User: The target is a MAC-inhibitory protein from Cyprinoidei fish, and the binder is a 63-residue minibinder.

Target sequence: MDLQISLFLLFILFTAGHSLSCYECLSLTGSCTQTSQCPTELTSCLNAEFNVYVAPVTVRGCTPSVCSSGSINLGFGRGSSLCCNTDLCNDQKLPDLSTNAPNGKTCYFCDGNTCSNTVSCSGSEDRCLKATVTVGGKSQVLKGCVSKSLCDATKLIPGVESASCCEGNLCNSNR

Starting design: QKKKKEKLIKEFREQMEEKLKIAKEAIKKAKSSGSKESRSNIKYFALLNLISDMQDFYKKLKQ

How does the binder sit?

Expert: The structures and binding outcomes here are all computed, not measured. The binder's first helix lies against target Leu26, Leu28, Tyr53 and Val54. Its second makes most of the contacts, covering hydrophobic target residues such as Phe50, Val59, Phe76, Val135 and Ile157 and forming salt bridges with target Glu24, Asp111 and Lys138.

User: Does binding get worse or better with Arg13Gln?

Expert: Most likely neither. Glutamine rests against target Val54 as arginine does, so this first-helix contact seems not to need a charge. The starting sequence remains the working design.

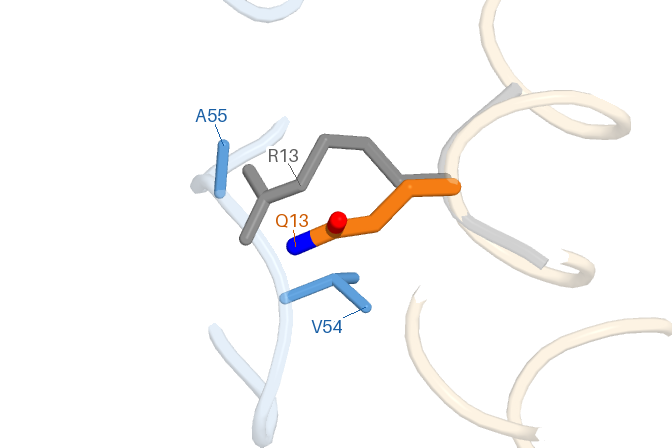
Arg13Gln near target Val54 and Ala55, with the old side chain gray, the new one orange and target residues blue. Dashes in these pictures mark polar contacts in a single prediction; the description keeps to bonds found in a majority of the models.

User: Do Met54Gly and Lys59Tyr together weaken or strengthen the grip?

Expert: They are predicted to strengthen it, and this mutant becomes the working design. In the second helix, Met54 lies against target Phe50, Val52 and Phe76, whereas glycine only grazes that area. Tyr59 keeps lysine's contact with target Asp111 and adds target Asn113. Less bulk may let the helix settle, or the ring may add useful surface; the credit can't be divided.

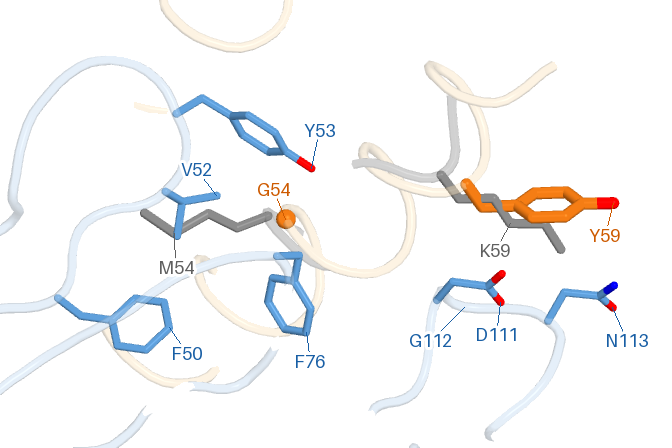
Met54Gly and Lys59Tyr with target Phe50, Val52, Phe76, Asp111 and Asn113.

User: Does Ser52Leu make the binder stick better?

Expert: No, predicted binding stays roughly where it was. Leucine gives up serine's hydrogen bond to target Gln140 and leans on target Lys138, Gln140 and Leu142. Binder Asp56 also loses its bond to that glutamine, so new packing may merely offset lost polar contacts.

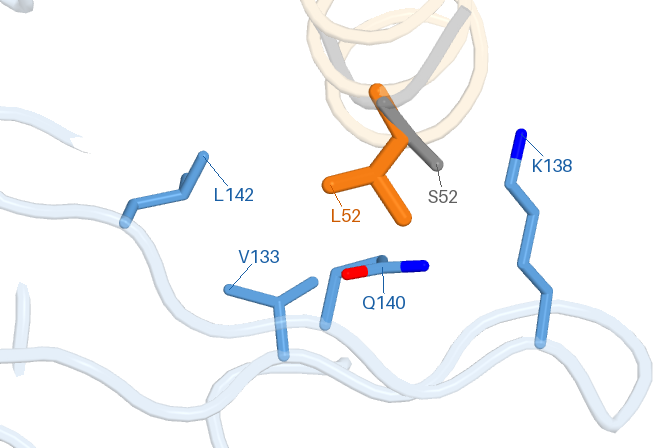
Ser52Leu with target Val133, Lys138, Gln140 and Leu142.

User: Is a mutant with Glu17Met and Leu61Met worse or better?

Expert: Most likely neither. Met17 still meets target Leu28 and Met61 still meets target Tyr53, so neither flexible side chain finds a new partner.

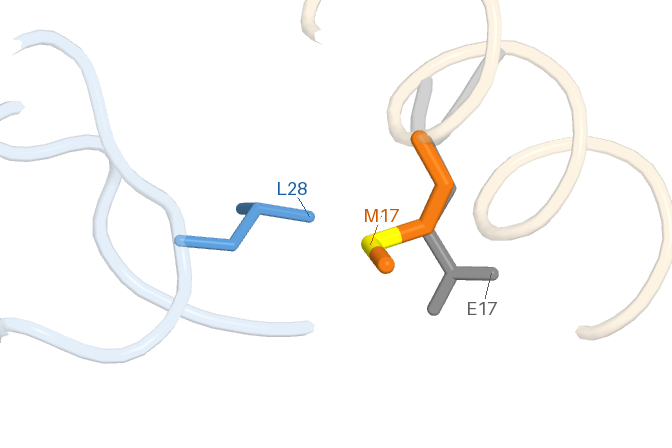
Glu17Met beside target Leu28.

User: What do Ser40Met and Ser52Met do to the grip?

Expert: They strengthen it in the predictions, and both join the working design. Ser40 has no steady partner, while methionine brushes target Leu46 and Val59. Met52 spreads across target Val133, Val135, Lys138 and Gln140, with a backbone hydrogen bond to the last. Its reach may suit this patch better than leucine's branched shape, though the gain belongs to the pair.

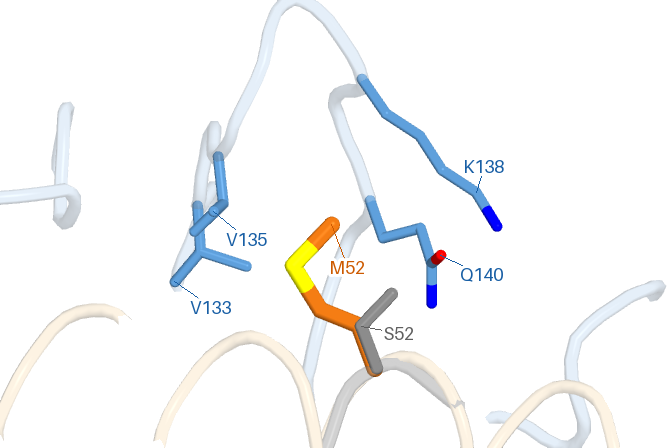
Ser52Met with target Val133, Val135, Lys138 and Gln140.

User: Do Arg39Ala and Tyr58Phe help it stick?

Expert: No, binding is expected to stay level. Ala39 drops the salt bridge to target Glu24, but binder Lys31 forms one, perhaps compensating. Phe58 loses contact with target Tyr53 while keeping its ring against target Phe76, Phe109 and Asp111.

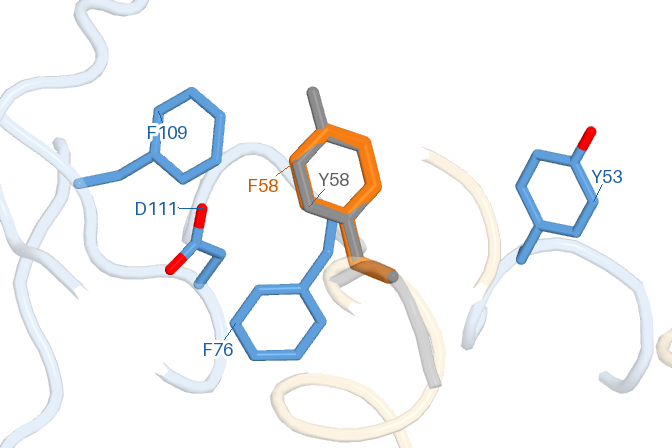
Tyr58Phe with target Tyr53, Phe76, Phe109 and Asp111.

User: Is binding worse or better with Leu50Phe?

Expert: Most likely neither. Leucine touches target Val57, and the larger ring also reaches target Phe50 and Val52. Binder Leu47 and Asn49 lose contacts, however, which may cancel the benefit.

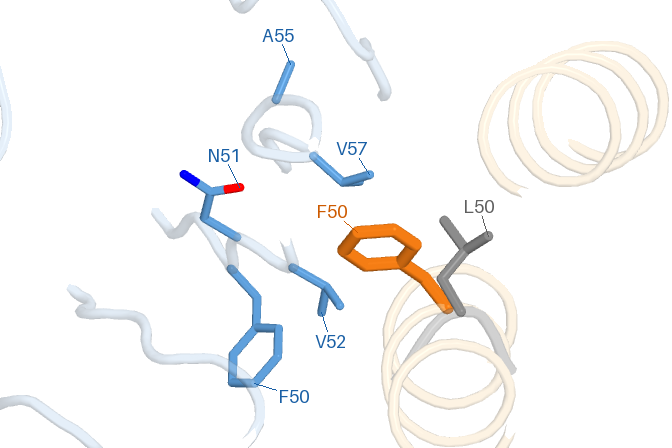
Leu50Phe with target Phe50, Val52 and Val57.

User: Does Arg13Leu with Tyr58Phe loosen or tighten the grip?

Expert: The modelled grip is essentially unchanged. Leu13 meets target Val54 just as arginine and glutamine do, suggesting an undemanding position. Phe58 again lets go of target Tyr53 and keeps the ring's other partners.

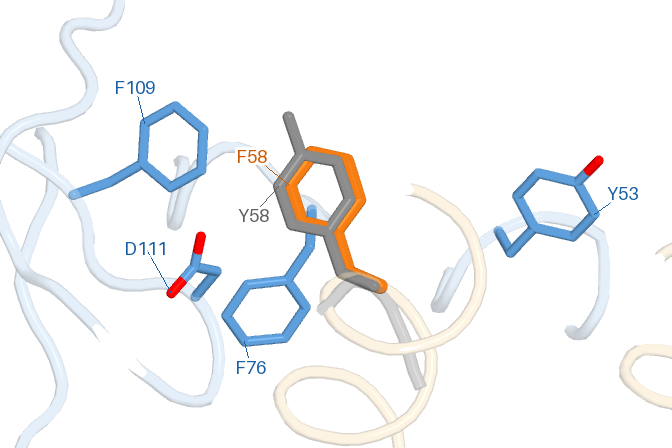
Tyr58Phe alongside target Tyr53, Phe76, Phe109 and Asp111.

User: Does Leu50Phe with Gln55Arg stick better?

Expert: No, it is predicted to bind about the same. The binder's new phenylalanine again reaches target Phe50 and Val52. Arg55 preserves glutamine's hydrogen bonds to target Gln140 and the Val141 backbone, but not to the Cys110 backbone. Both side chains donate hydrogen bonds, which may explain the tolerance.

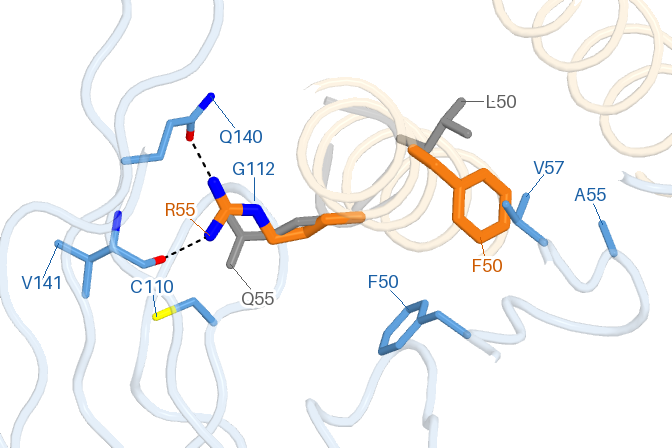
Gln55Arg and Leu50Phe with target Phe50, Val57, Cys110, Gln140 and Val141.

User: Are Leu20Ile and Gly54Ala together worse or better for binding?

Expert: Most likely neither. Isoleucine keeps leucine's hydrophobic contact with target Leu26 and Leu28. Ala54 trades glycine's backbone hydrogen bond to target Tyr53 for contact with target Val52 and Phe76, so a methyl group apparently fits.

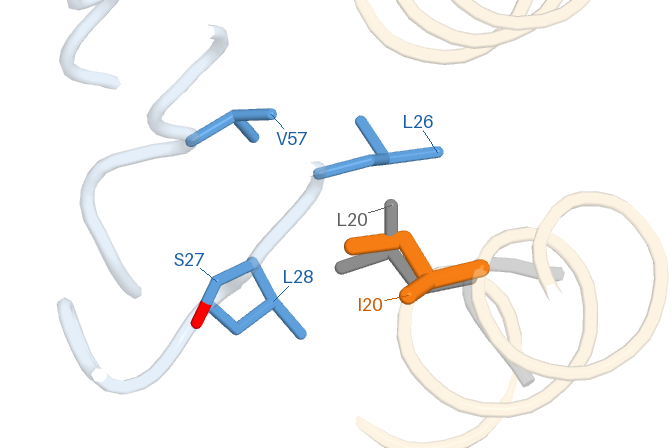
Leu20Ile with target Leu26, Ser27, Leu28 and Val57.

User: Do Glu17Asp and Leu48Met weaken or strengthen the hold?

Expert: Neither, as computed. The shorter Asp17 hardly reaches target Leu28. Met48 stays on target Val135 and exchanges target Gly159 for Val133, leaving that greasy patch covered.

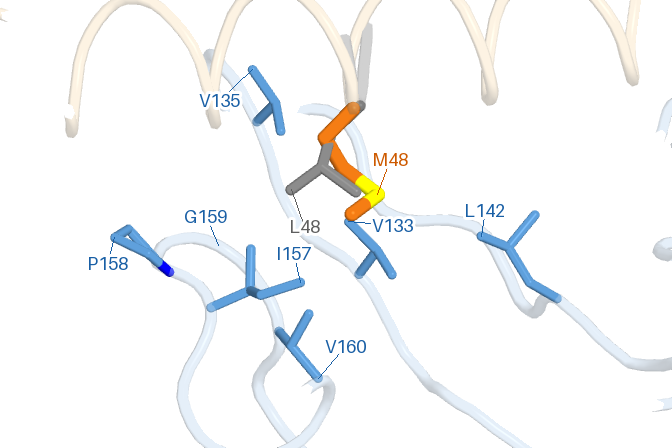
Leu48Met with target Val133, Val135 and Gly159.

User: Does Lys62Asn improve binding?

Expert: No, the prediction hardly moves. Lysine's salt bridge to target Asp111 and hydrogen bond to target Asn117 disappear, and binder Gln55 loses some bonds too. Exposed polar contacts at a helix end may be worth little, since water competes for them.

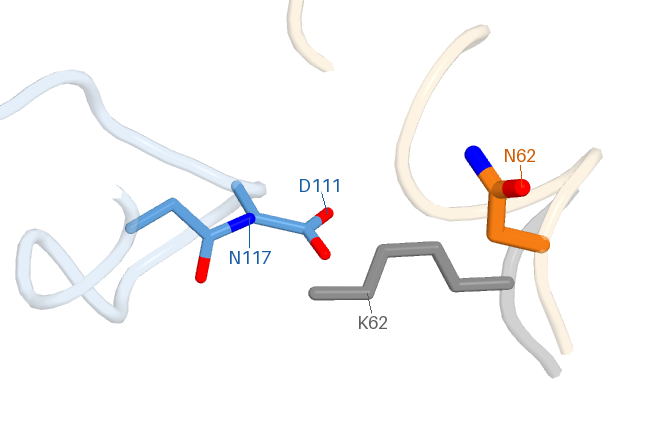
Lys62Asn with target Asp111 and Asn117.

User: Is the Met52Ser, Gly54Val mutant worse or better?

Expert: Worse, most likely. Serine hydrogen-bonds to target Gln140 but abandons methionine's cover of target Val133 and Val135. The binder's new valine presses on target Val52 and Phe76 and lacks glycine's backbone bond to target Tyr53. Lost packing, crowding or both could be responsible.

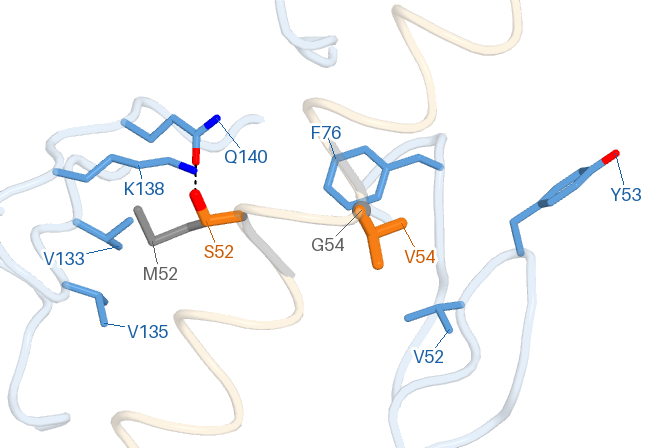
Met52Ser and Gly54Val with target Val52, Tyr53, Phe76, Val133, Val135 and Gln140.

User: How do Leu20Lys and Phe45Asn affect the grip?

Expert: They are predicted to weaken it. Lys20 keeps target Leu28 but loses target Leu26. Phe45 covers target Val135, Pro158 and Gly159, a surface that asparagine only skims. Both swaps put polar groups against nonpolar patches, so either could be the cause.

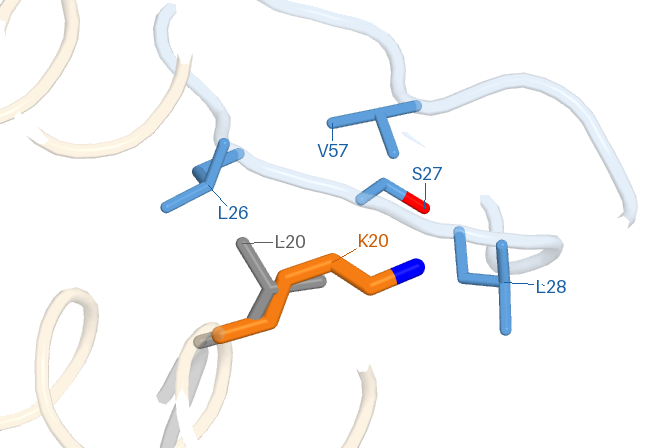
Leu20Lys with target Leu26, Ser27, Leu28 and Val57.

User: Does Tyr44Leu make it stick better?

Expert: Yes, it improves predicted binding and enters the working design. Tyrosine touches target Leu46, Ile157 and Pro158, while leucine keeps only Ile157. Nearby, binder Leu48 gains target Val133. A smaller hydrophobic side chain may seat the helix better, but the contacts alone don't explain the gain.

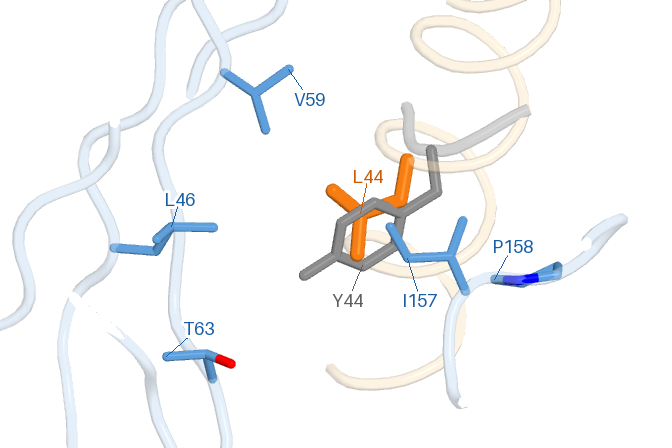
Tyr44Leu with target Leu46, Ile157 and Pro158.

User: Does binding get worse or better with Lys43Glu and Gly54Leu?

Expert: Worse, most likely. Lys43 forms a salt bridge with target Glu24 and a hydrogen bond to the target Arg60 backbone. Glutamate loses both and brings like charges together. Leu54 adds bulk against target Val52 and Phe76, and binder Phe12 loses its contacts. Repulsion and crowding are both plausible, and this mutant can't separate them.

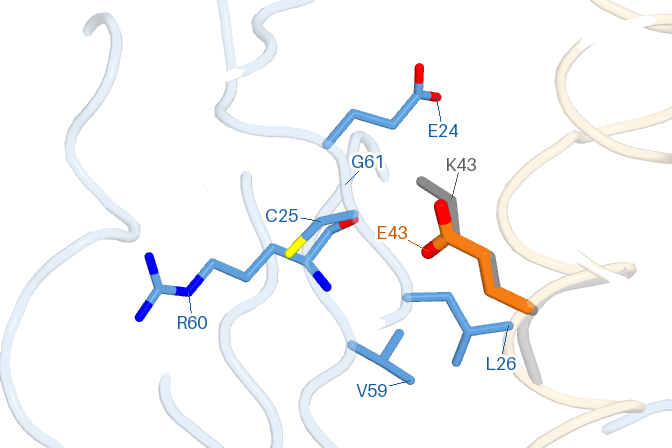
Lys43Glu with target Glu24, Cys25, Val59 and Arg60.

User: Does Leu44Ser weaken or strengthen the grip?

Expert: It weakens the modelled grip. Serine touches target Pro158 instead of Ile157, and binder Met40 comes away from target Leu46 and Val59. With tyrosine also doing less well than leucine, this position seems to favor a medium-sized hydrophobic residue.

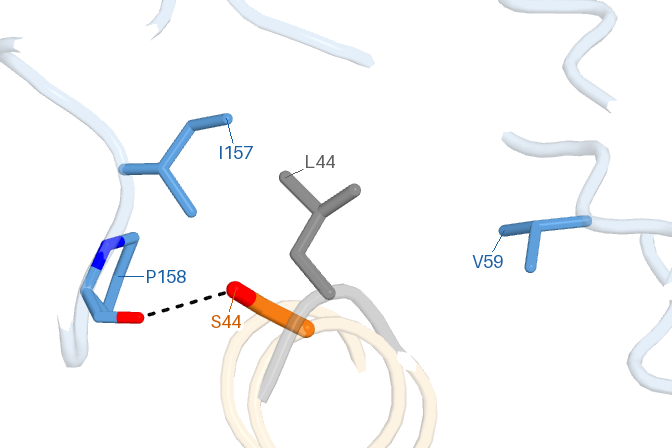
Leu44Ser with target Val59, Ile157 and Pro158.

User: Does Tyr58Phe alone make it stick better?

Expert: No, predicted binding stays about the same. Either ring lies against target Phe76, Phe109 and Asp111, so the hydroxyl appears dispensable. The working design keeps tyrosine.

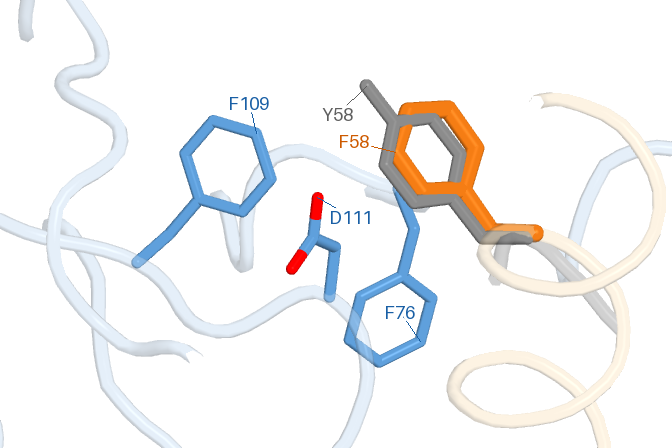
Tyr58Phe with target Phe76, Phe109 and Asp111.

User: Which design comes out best overall?

Expert: The one carrying Ser40Met, Tyr44Leu, Ser52Met, Met54Gly and Lys59Tyr. It is predicted to bind far better than the start, with a confidently modelled interface.

Final design: QKKKKEKLIKEFREQMEEKLKIAKEAIKKAKSSGSKESRMNIKLFALLNLIMDGQDFYYKLKQ

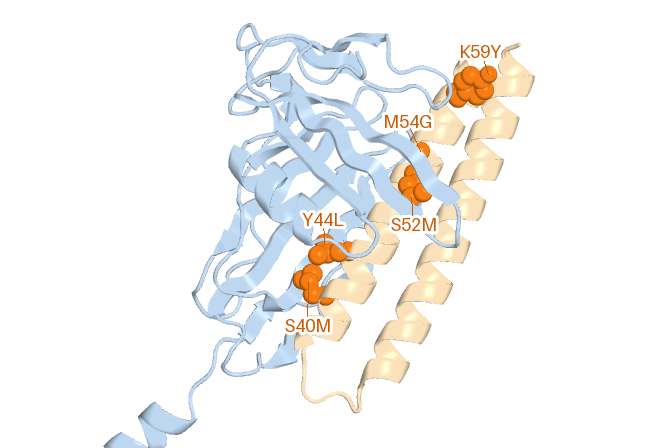
The final complex, with the target pale blue, the binder pale orange and side chains that differ from the start as orange spheres.

User: What does this target want from a binder?

Expert: The predictions favor a largely hydrophobic face on the second helix. The clearest preference is leucine at binder position 44, against target Ile157. Binder Phe45, Leu48 and Met52 cover the patch around target Val135, Met40 reaches target Leu46 and Val59, and Leu20 anchors the first helix on target Leu26 and Leu28. Binder Leu47 and Ile51 also sit in the interface, though neither is varied.

The favored designs have glycine or alanine at binder position 54, an aromatic ring at 58, tyrosine at 59, a hydrogen-bond donor at 55, and Lys43 facing target Glu24. Binder positions 13, 17, 50, 61 and 62 tolerate the swaps tried, without predicted gain.

The predictions argue against serine at binder position 44. More tentatively, since these swaps come in pairs, they suggest avoiding polar residues at 20, 45 and 52, anything bulkier than alanine at 54, and a negative charge at 43.